Biochemist: The target is an SH3 domain-containing protein from Actinocatenispora.

Target sequence: MLDTPSMSAVCGELPRAGETVLIGPSAGPHFAHSYWFRVSAVRPSGESGWVYLDGIDPLTDDSIERSLFVRIEGLVIRR

Starting minibinder sequence: QRVSEARIARLGRDPESQRLIRAVLRYFRRRGEARIVRFFIRMLESAPGPASAEDVLFMFEWLKAQ

Modelled complex:
């Protein structure tokens, strides 16, 4: 019997709504530091390999939804 | 599409970064690189906060390498 690890990461895939991703320099030159982002929607950007992620910072009590322009290959999805 | 002064004031941390944003926009527009111009603005708007001059220069060099 195999149990799924309690901590796993997927790189370079398109996230799904409800997932948490790590946003940082690998996702674009405009991200100097890494931070977590809980995805509510994924929208096409019109640029190959790049998408918009709608979501919030899961650690902020009064989060305002933001849209991030990110490189798919540079995303790390927490699963 | 054109970028308003109010938008640039939000995108750049200080007057130097705002001047550099305008310079980068002009550089790529003069070369007919409308796609790169859109790309640059999307990056600036997605950053966690207003860009410093160093952030803008880093993005500029990155965009030139694409």

Structural biologist: All the structures and binding outcomes we discuss are computed, not measured.

Biochemist: Does the pair of edits E45D and A47E disrupt the binder's association with the target?

Structural biologist: Yes, predicted association suffers, so the starting design remains the current lead. Binder E45, in helix 3, only grazes target R66, and the shorter aspartate makes no lasting contact. In the following loop, A47 has a backbone hydrogen bond to target R66; glutamate instead lies against target R66 and L68 and bonds backbone to backbone with S67. Binder R42 also loses its hydrogen bond to target Y52, and binder S46 its contact with target L68. Either edit could be responsible.

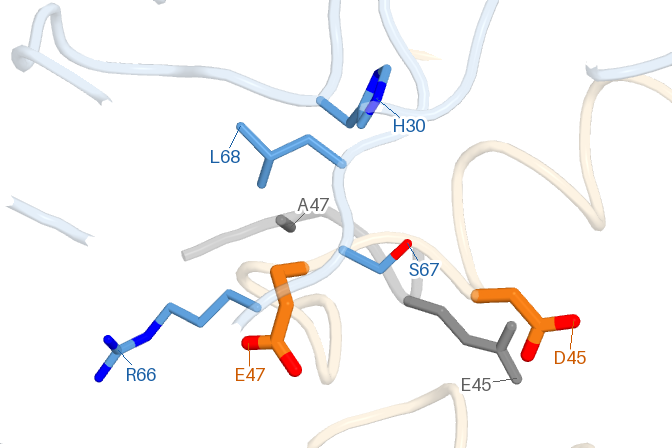
Binder edits A47E and E45D near target H30, R66, S67 and L68, with old side chains gray, new ones orange and target residues blue. Here and below, any dashes link polar atoms that lie close in one sampled model; the text counts only contacts that most of the models share.

Biochemist: Is the F58R variant a stronger binder than the current lead?

Structural biologist: Yes, it is predicted to be stronger, and F58R is carried forward. Phenylalanine at this helix 4 position rests against target P29. Arginine hydrogen-bonds to that proline's backbone and reaches target A32. Binder P48 also meets target F31, although binder R42 loses its bond to target Y52. A long side chain tipped with hydrogen-bond donors probably suits this target loop because it can reach a backbone carbonyl.

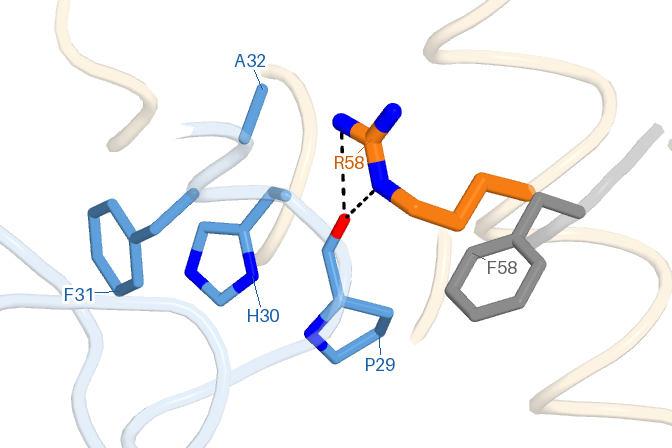
Binder edit F58R beside target P29, H30, F31 and A32.

Biochemist: True or false: compared with the current lead, W62M changes binding very little.

Structural biologist: False; modelled binding deteriorates, so W62 stays. From helix 4, both side chains touch target P29 and W50. With methionine, binder R35 gains contact with target E47 and binder R42 bonds to target Y52, while binder R58 leaves target A32. My inference is that a broad, rigid indole covers the proline and tryptophan rings better than a thin, flexible chain.

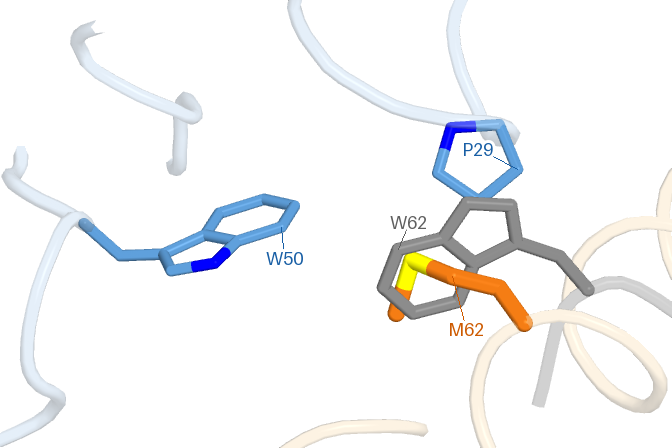
Binder edit W62M with target P29 and W50.

Biochemist: Sort M59S into one of three bins: stronger binder, weaker binder, or no change.

Structural biologist: Weaker binder, by prediction, and the edit is dropped. Binder M59, in helix 4, nestles against target P29 and H30, which serine hardly reaches. Binder S46 still bonds to the backbone of target F69, now through its own backbone. Serine seems to offer too little nonpolar surface here.

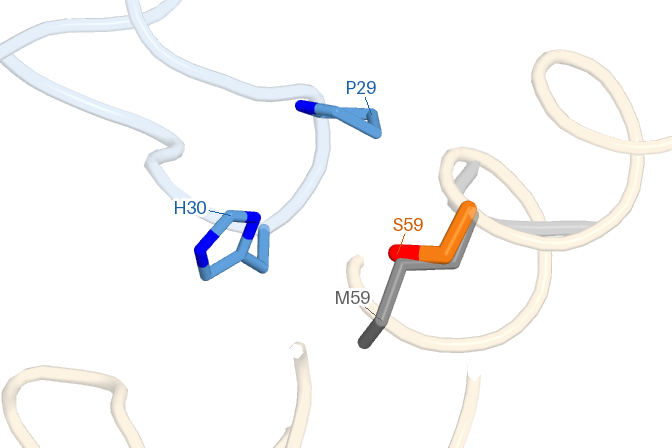
Binder edit M59S with target P29 and H30.

Biochemist: Does R58M disrupt association with the target?

Structural biologist: Yes, severely in the model, so the current lead keeps R58. Methionine only brushes target P29, giving up arginine's backbone hydrogen bond there and its contact with target A32. New hydrogen bonds from binder R42 to target Y52 and binder S46 to target H30 do not compensate. Length without a donor group appears insufficient.

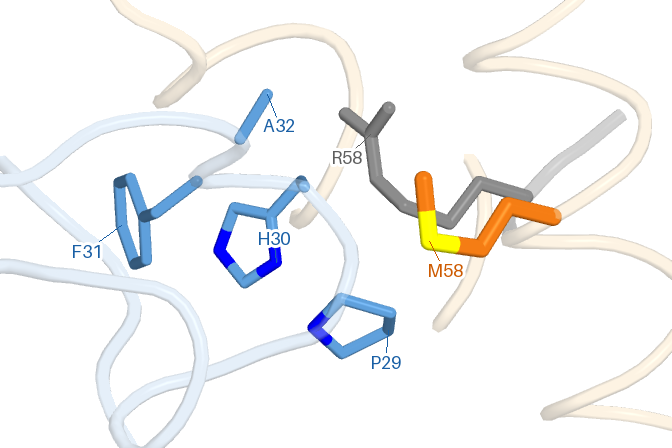
Binder edit R58M beside target P29, H30, F31 and A32.

Biochemist: Is the variant with R42K and R58T a stronger binder than the current lead?

Structural biologist: No, it is expected to be weaker, and neither edit is kept. In helix 3, lysine preserves R42's hydrogen bond to the target S45 backbone, its salt bridge to target E47 and its contact with target F69. Threonine at 58 loses the bond to target P29 and the contact with A32. That makes R58T the likelier cause, though this step does not separate them.

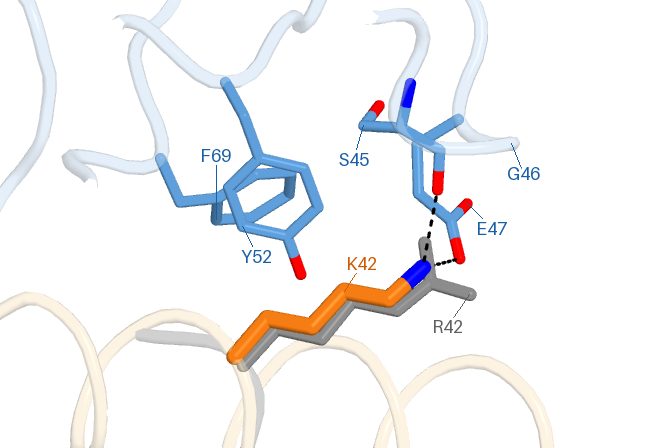
Binder edit R42K among target S45, G46, E47, Y52 and F69.

Biochemist: True or false: R58S makes little difference to binding.

Structural biologist: False; computed binding deteriorates sharply, and R58 stays. Where arginine engages target P29 and A32, serine has no stable partner. It can donate a hydrogen bond, but is presumably too short to deliver one to that backbone.

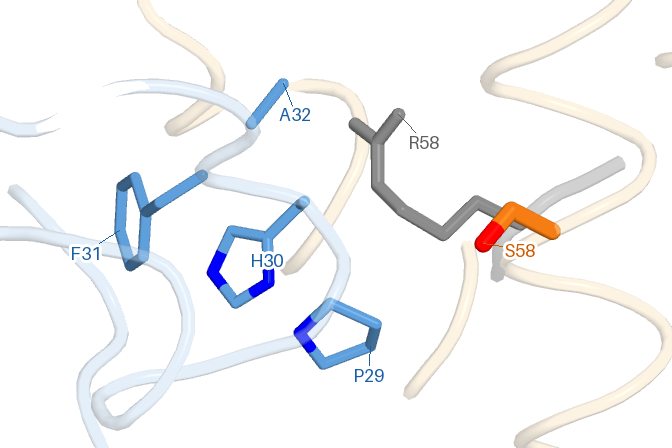
Binder edit R58S beside target P29, H30, F31 and A32.

Biochemist: Where does W62E belong: stronger binder, weaker binder, or no change?

Structural biologist: Weaker binder in the predictions, so the current lead stands. Glutamate still touches target P29 and forms a salt bridge with target R71, but loses tryptophan's contact with target W50. Binder R35 gains contact with target E47, and binder R42 a bond to target Y52. These additions apparently cannot replace a large aromatic face.

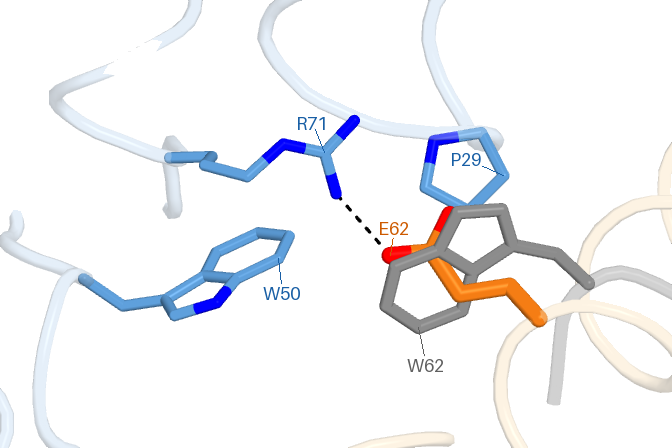
Binder edit W62E with target P29, W50 and R71.

Biochemist: Does R42V disrupt the association?

Structural biologist: Yes, modelled association is weakened, and R42 is retained. Valine sits against target Y52 and F69, but forfeits arginine's hydrogen bond to the target S45 backbone and its salt bridge to target E47. This acidic loop seems to favor a long, positively charged partner.

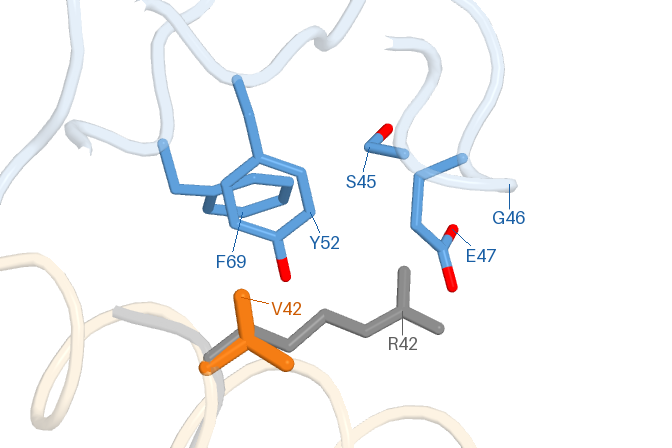
Binder edit R42V among target S45, G46, E47, Y52 and F69.

Biochemist: Is the I36K variant a stronger binder than the current lead?

Structural biologist: Yes, stronger by prediction, so I36K joins F58R. Neither isoleucine nor lysine at this helix 3 position makes sustained contact with the target. Elsewhere, binder R42 regains its bond to target Y52, and binder P48 parts from target F31. The contacts do not explain the gain.

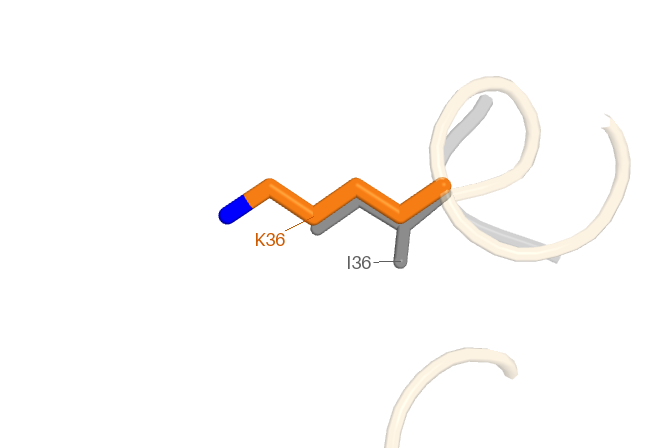
Binder edit I36K, with no target residue close enough to be drawn.

Biochemist: True or false: compared with the current lead, M43Q changes binding very little.

Structural biologist: False; predicted binding falls steeply, so M43 stays. From helix 3, methionine lies among target P29, H30 and W50, while glutamine touches target P29, H30 and F69. The side chains are similar in size, so the likely cost is placing a polar amide among these rings with no hydrogen bond to the target in return.

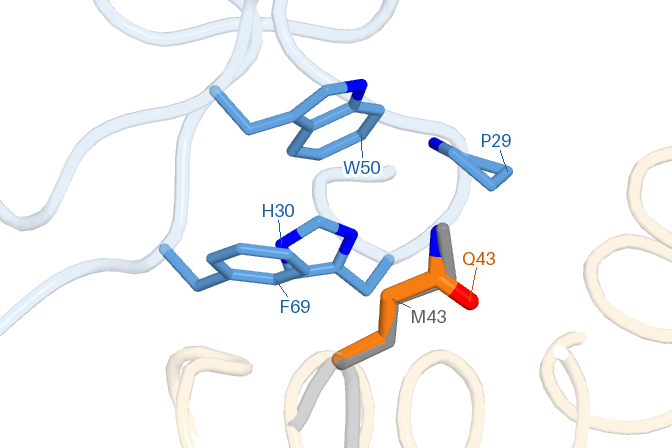
Binder edit M43Q among target P29, H30, W50 and F69.

Biochemist: Sort S46Y together with M59T: stronger binder, weaker binder, or no change.

Structural biologist: Stronger binder, as modelled, and both edits enter the current lead. In the binder's loop, S46 touches target L68 and F69 and bonds to the F69 backbone. Tyrosine spreads across target Y52, S67, L68 and F69, with a backbone-to-backbone bond to F69. Threonine at 59 keeps methionine's contact with target P29 but not H30. Binder P48 settles against target F31 and L68, while binder R38 loses its salt bridge to target E47. The tyrosine's wider footprint is a plausible reason, but neither edit is tested alone.

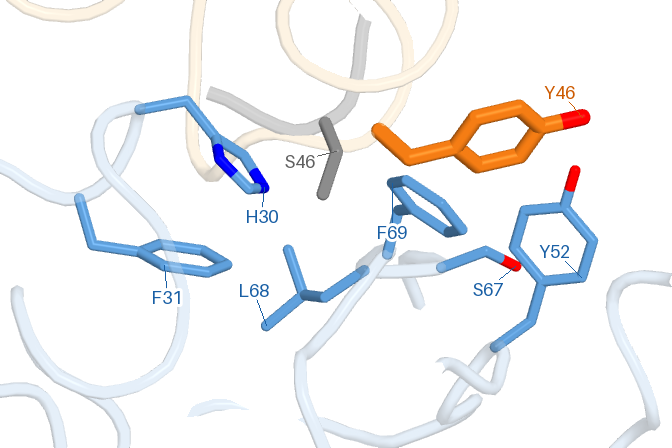
Binder edit S46Y with target H30, F31, Y52, S67, L68 and F69.

Biochemist: Does F39Y disrupt association with the target?

Structural biologist: No, predicted association is essentially unaffected, and the current lead keeps F39. Either ring, projecting from helix 3, fits against target E47, W50 and F69. Tyrosine adds a hydrogen bond to target E47, whose salt bridge with binder R35 gives way to one with binder R38. The shared ring probably matters more than the hydroxyl.

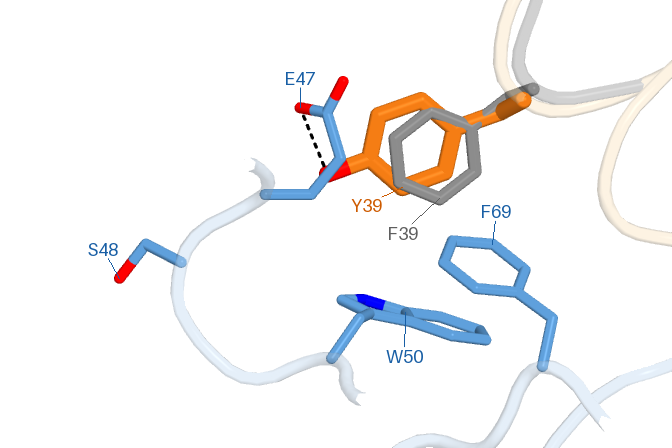
Binder edit F39Y with target E47, S48, W50 and F69.

Biochemist: With the current lead as it now stands, does W62M give a stronger binder?

Structural biologist: No, a far weaker one in the model, so W62 remains. Methionine again touches target P29 and W50, just as tryptophan does. The contacts alone do not account for so large a drop, though it fits the idea that this patch favors a broad ring.

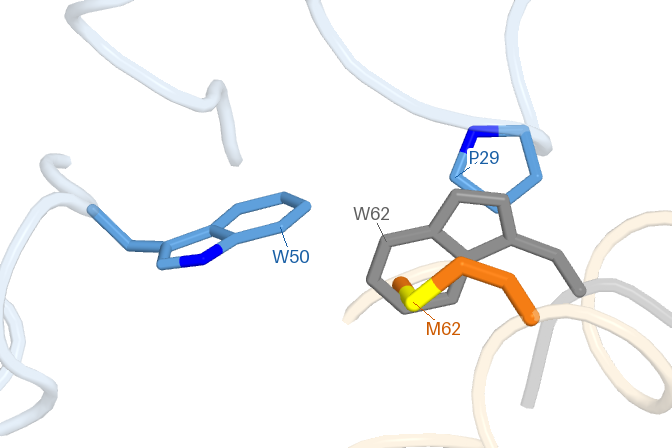
Binder edit W62M next to target P29 and W50.

Biochemist: True or false: R58M changes binding very little in this background.

Structural biologist: False; computed binding again deteriorates greatly, and R58 is kept. Methionine merely skims target P29, lacking both arginine's backbone bond there and its contact with target A32. Binder R38 recovers its salt bridge to target E47, but that seems a poor substitute.

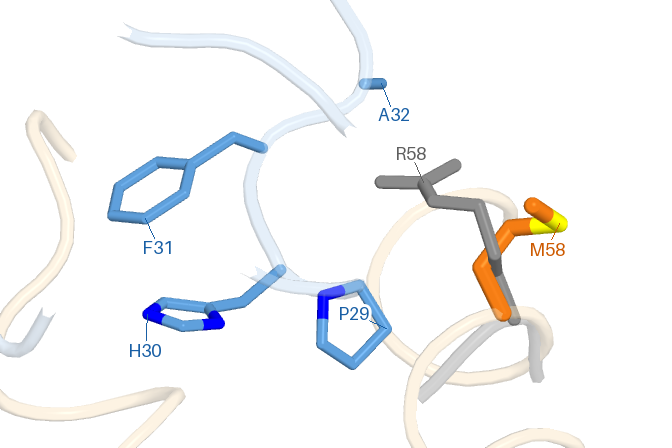
Binder edit R58M near target P29, H30, F31 and A32.

Biochemist: Which bin takes Y46F with A47Y: stronger binder, weaker binder, or no change?

Structural biologist: A much weaker binder, by prediction, and both loop edits are discarded. In the current lead, Y46 covers target Y52, S67, L68 and F69, while A47 lightly touches target H30, S67 and L68. The variant cannot be placed reliably on the target, so its contacts are unknown. The missing hydroxyl, the added bulk or both could be responsible.

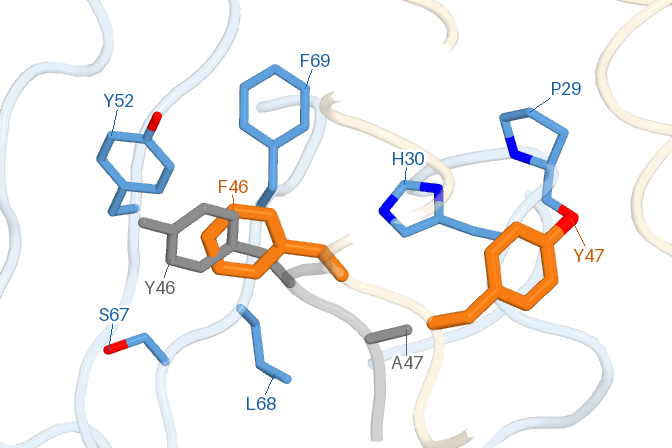
Binder edits Y46F and A47Y with target P29, H30, Y52, S67, L68 and F69.

Biochemist: Does T59I disrupt the association?

Structural biologist: No, modelled association is about the same, so T59 stays. Isoleucine keeps threonine's contact with target P29 and adds H30. Binder A47 also meets target H30 and binder R38 pairs with target E47, while binder P48 leaves target L68. Reaching H30 from position 59 appears to bring little net benefit.

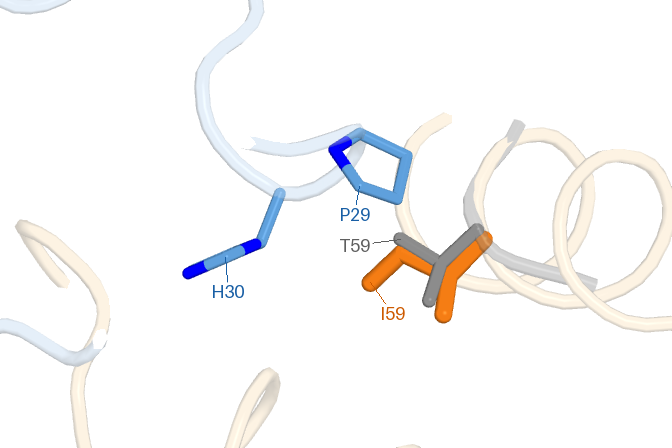
Binder edit T59I with target P29 and H30.

Biochemist: Which design comes out best overall?

Structural biologist: The one carrying I36K, S46Y, F58R and M59T. It is predicted to bind far better than the start, and its interface is modelled with confidence.

Its sequence is: QRVSEARIARLGRDPESQRLIRAVLRYFRRRGEARKVRFFIRMLEYAPGPASAEDVLRTFEWLKAQ

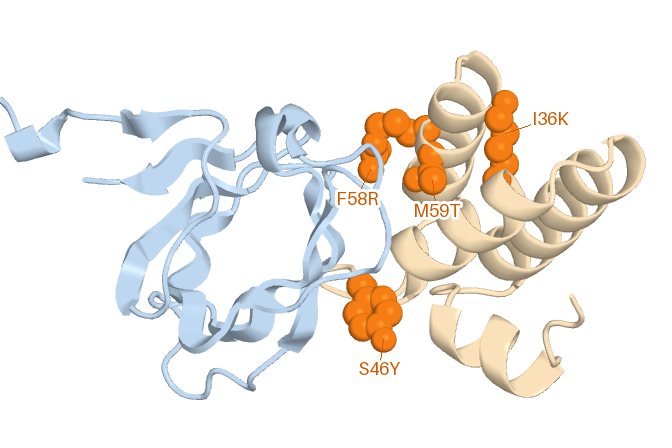
The whole final complex, with the target pale blue, the binder pale orange and side chains that differ from the start as orange spheres.

Biochemist: So what does this target want from a binder?

Structural biologist: The predictions favor a nonpolar center over target P29, H30, W50 and F69, supplied by phenylalanine or tyrosine at binder position 39, methionine at 43 and tryptophan at 62. Position 59 seems to need just enough nonpolar surface to meet target P29, with threonine and isoleucine serving equally. In the best design's loop, Y46 lies along the target strand from S67 to F69, and P48 sits against target F31, Y35 and L68, though neither contribution is isolated.

Around that center, they favor long, positively charged side chains: arginine at binder 58 for the backbone of target P29, and arginine at binder 42 for target S45 and E47, with binder R35 also pairing with that glutamate. Lysine at binder 36 is preferred to isoleucine, for reasons the interface does not reveal.

They disfavor a short or donor-free side chain at binder 58, valine at 42, glutamine at 43, serine at 59 and loss of the ring at 62. Both paired edits that enlarge binder A47 also lower predicted binding, so alanine is the cautious choice there.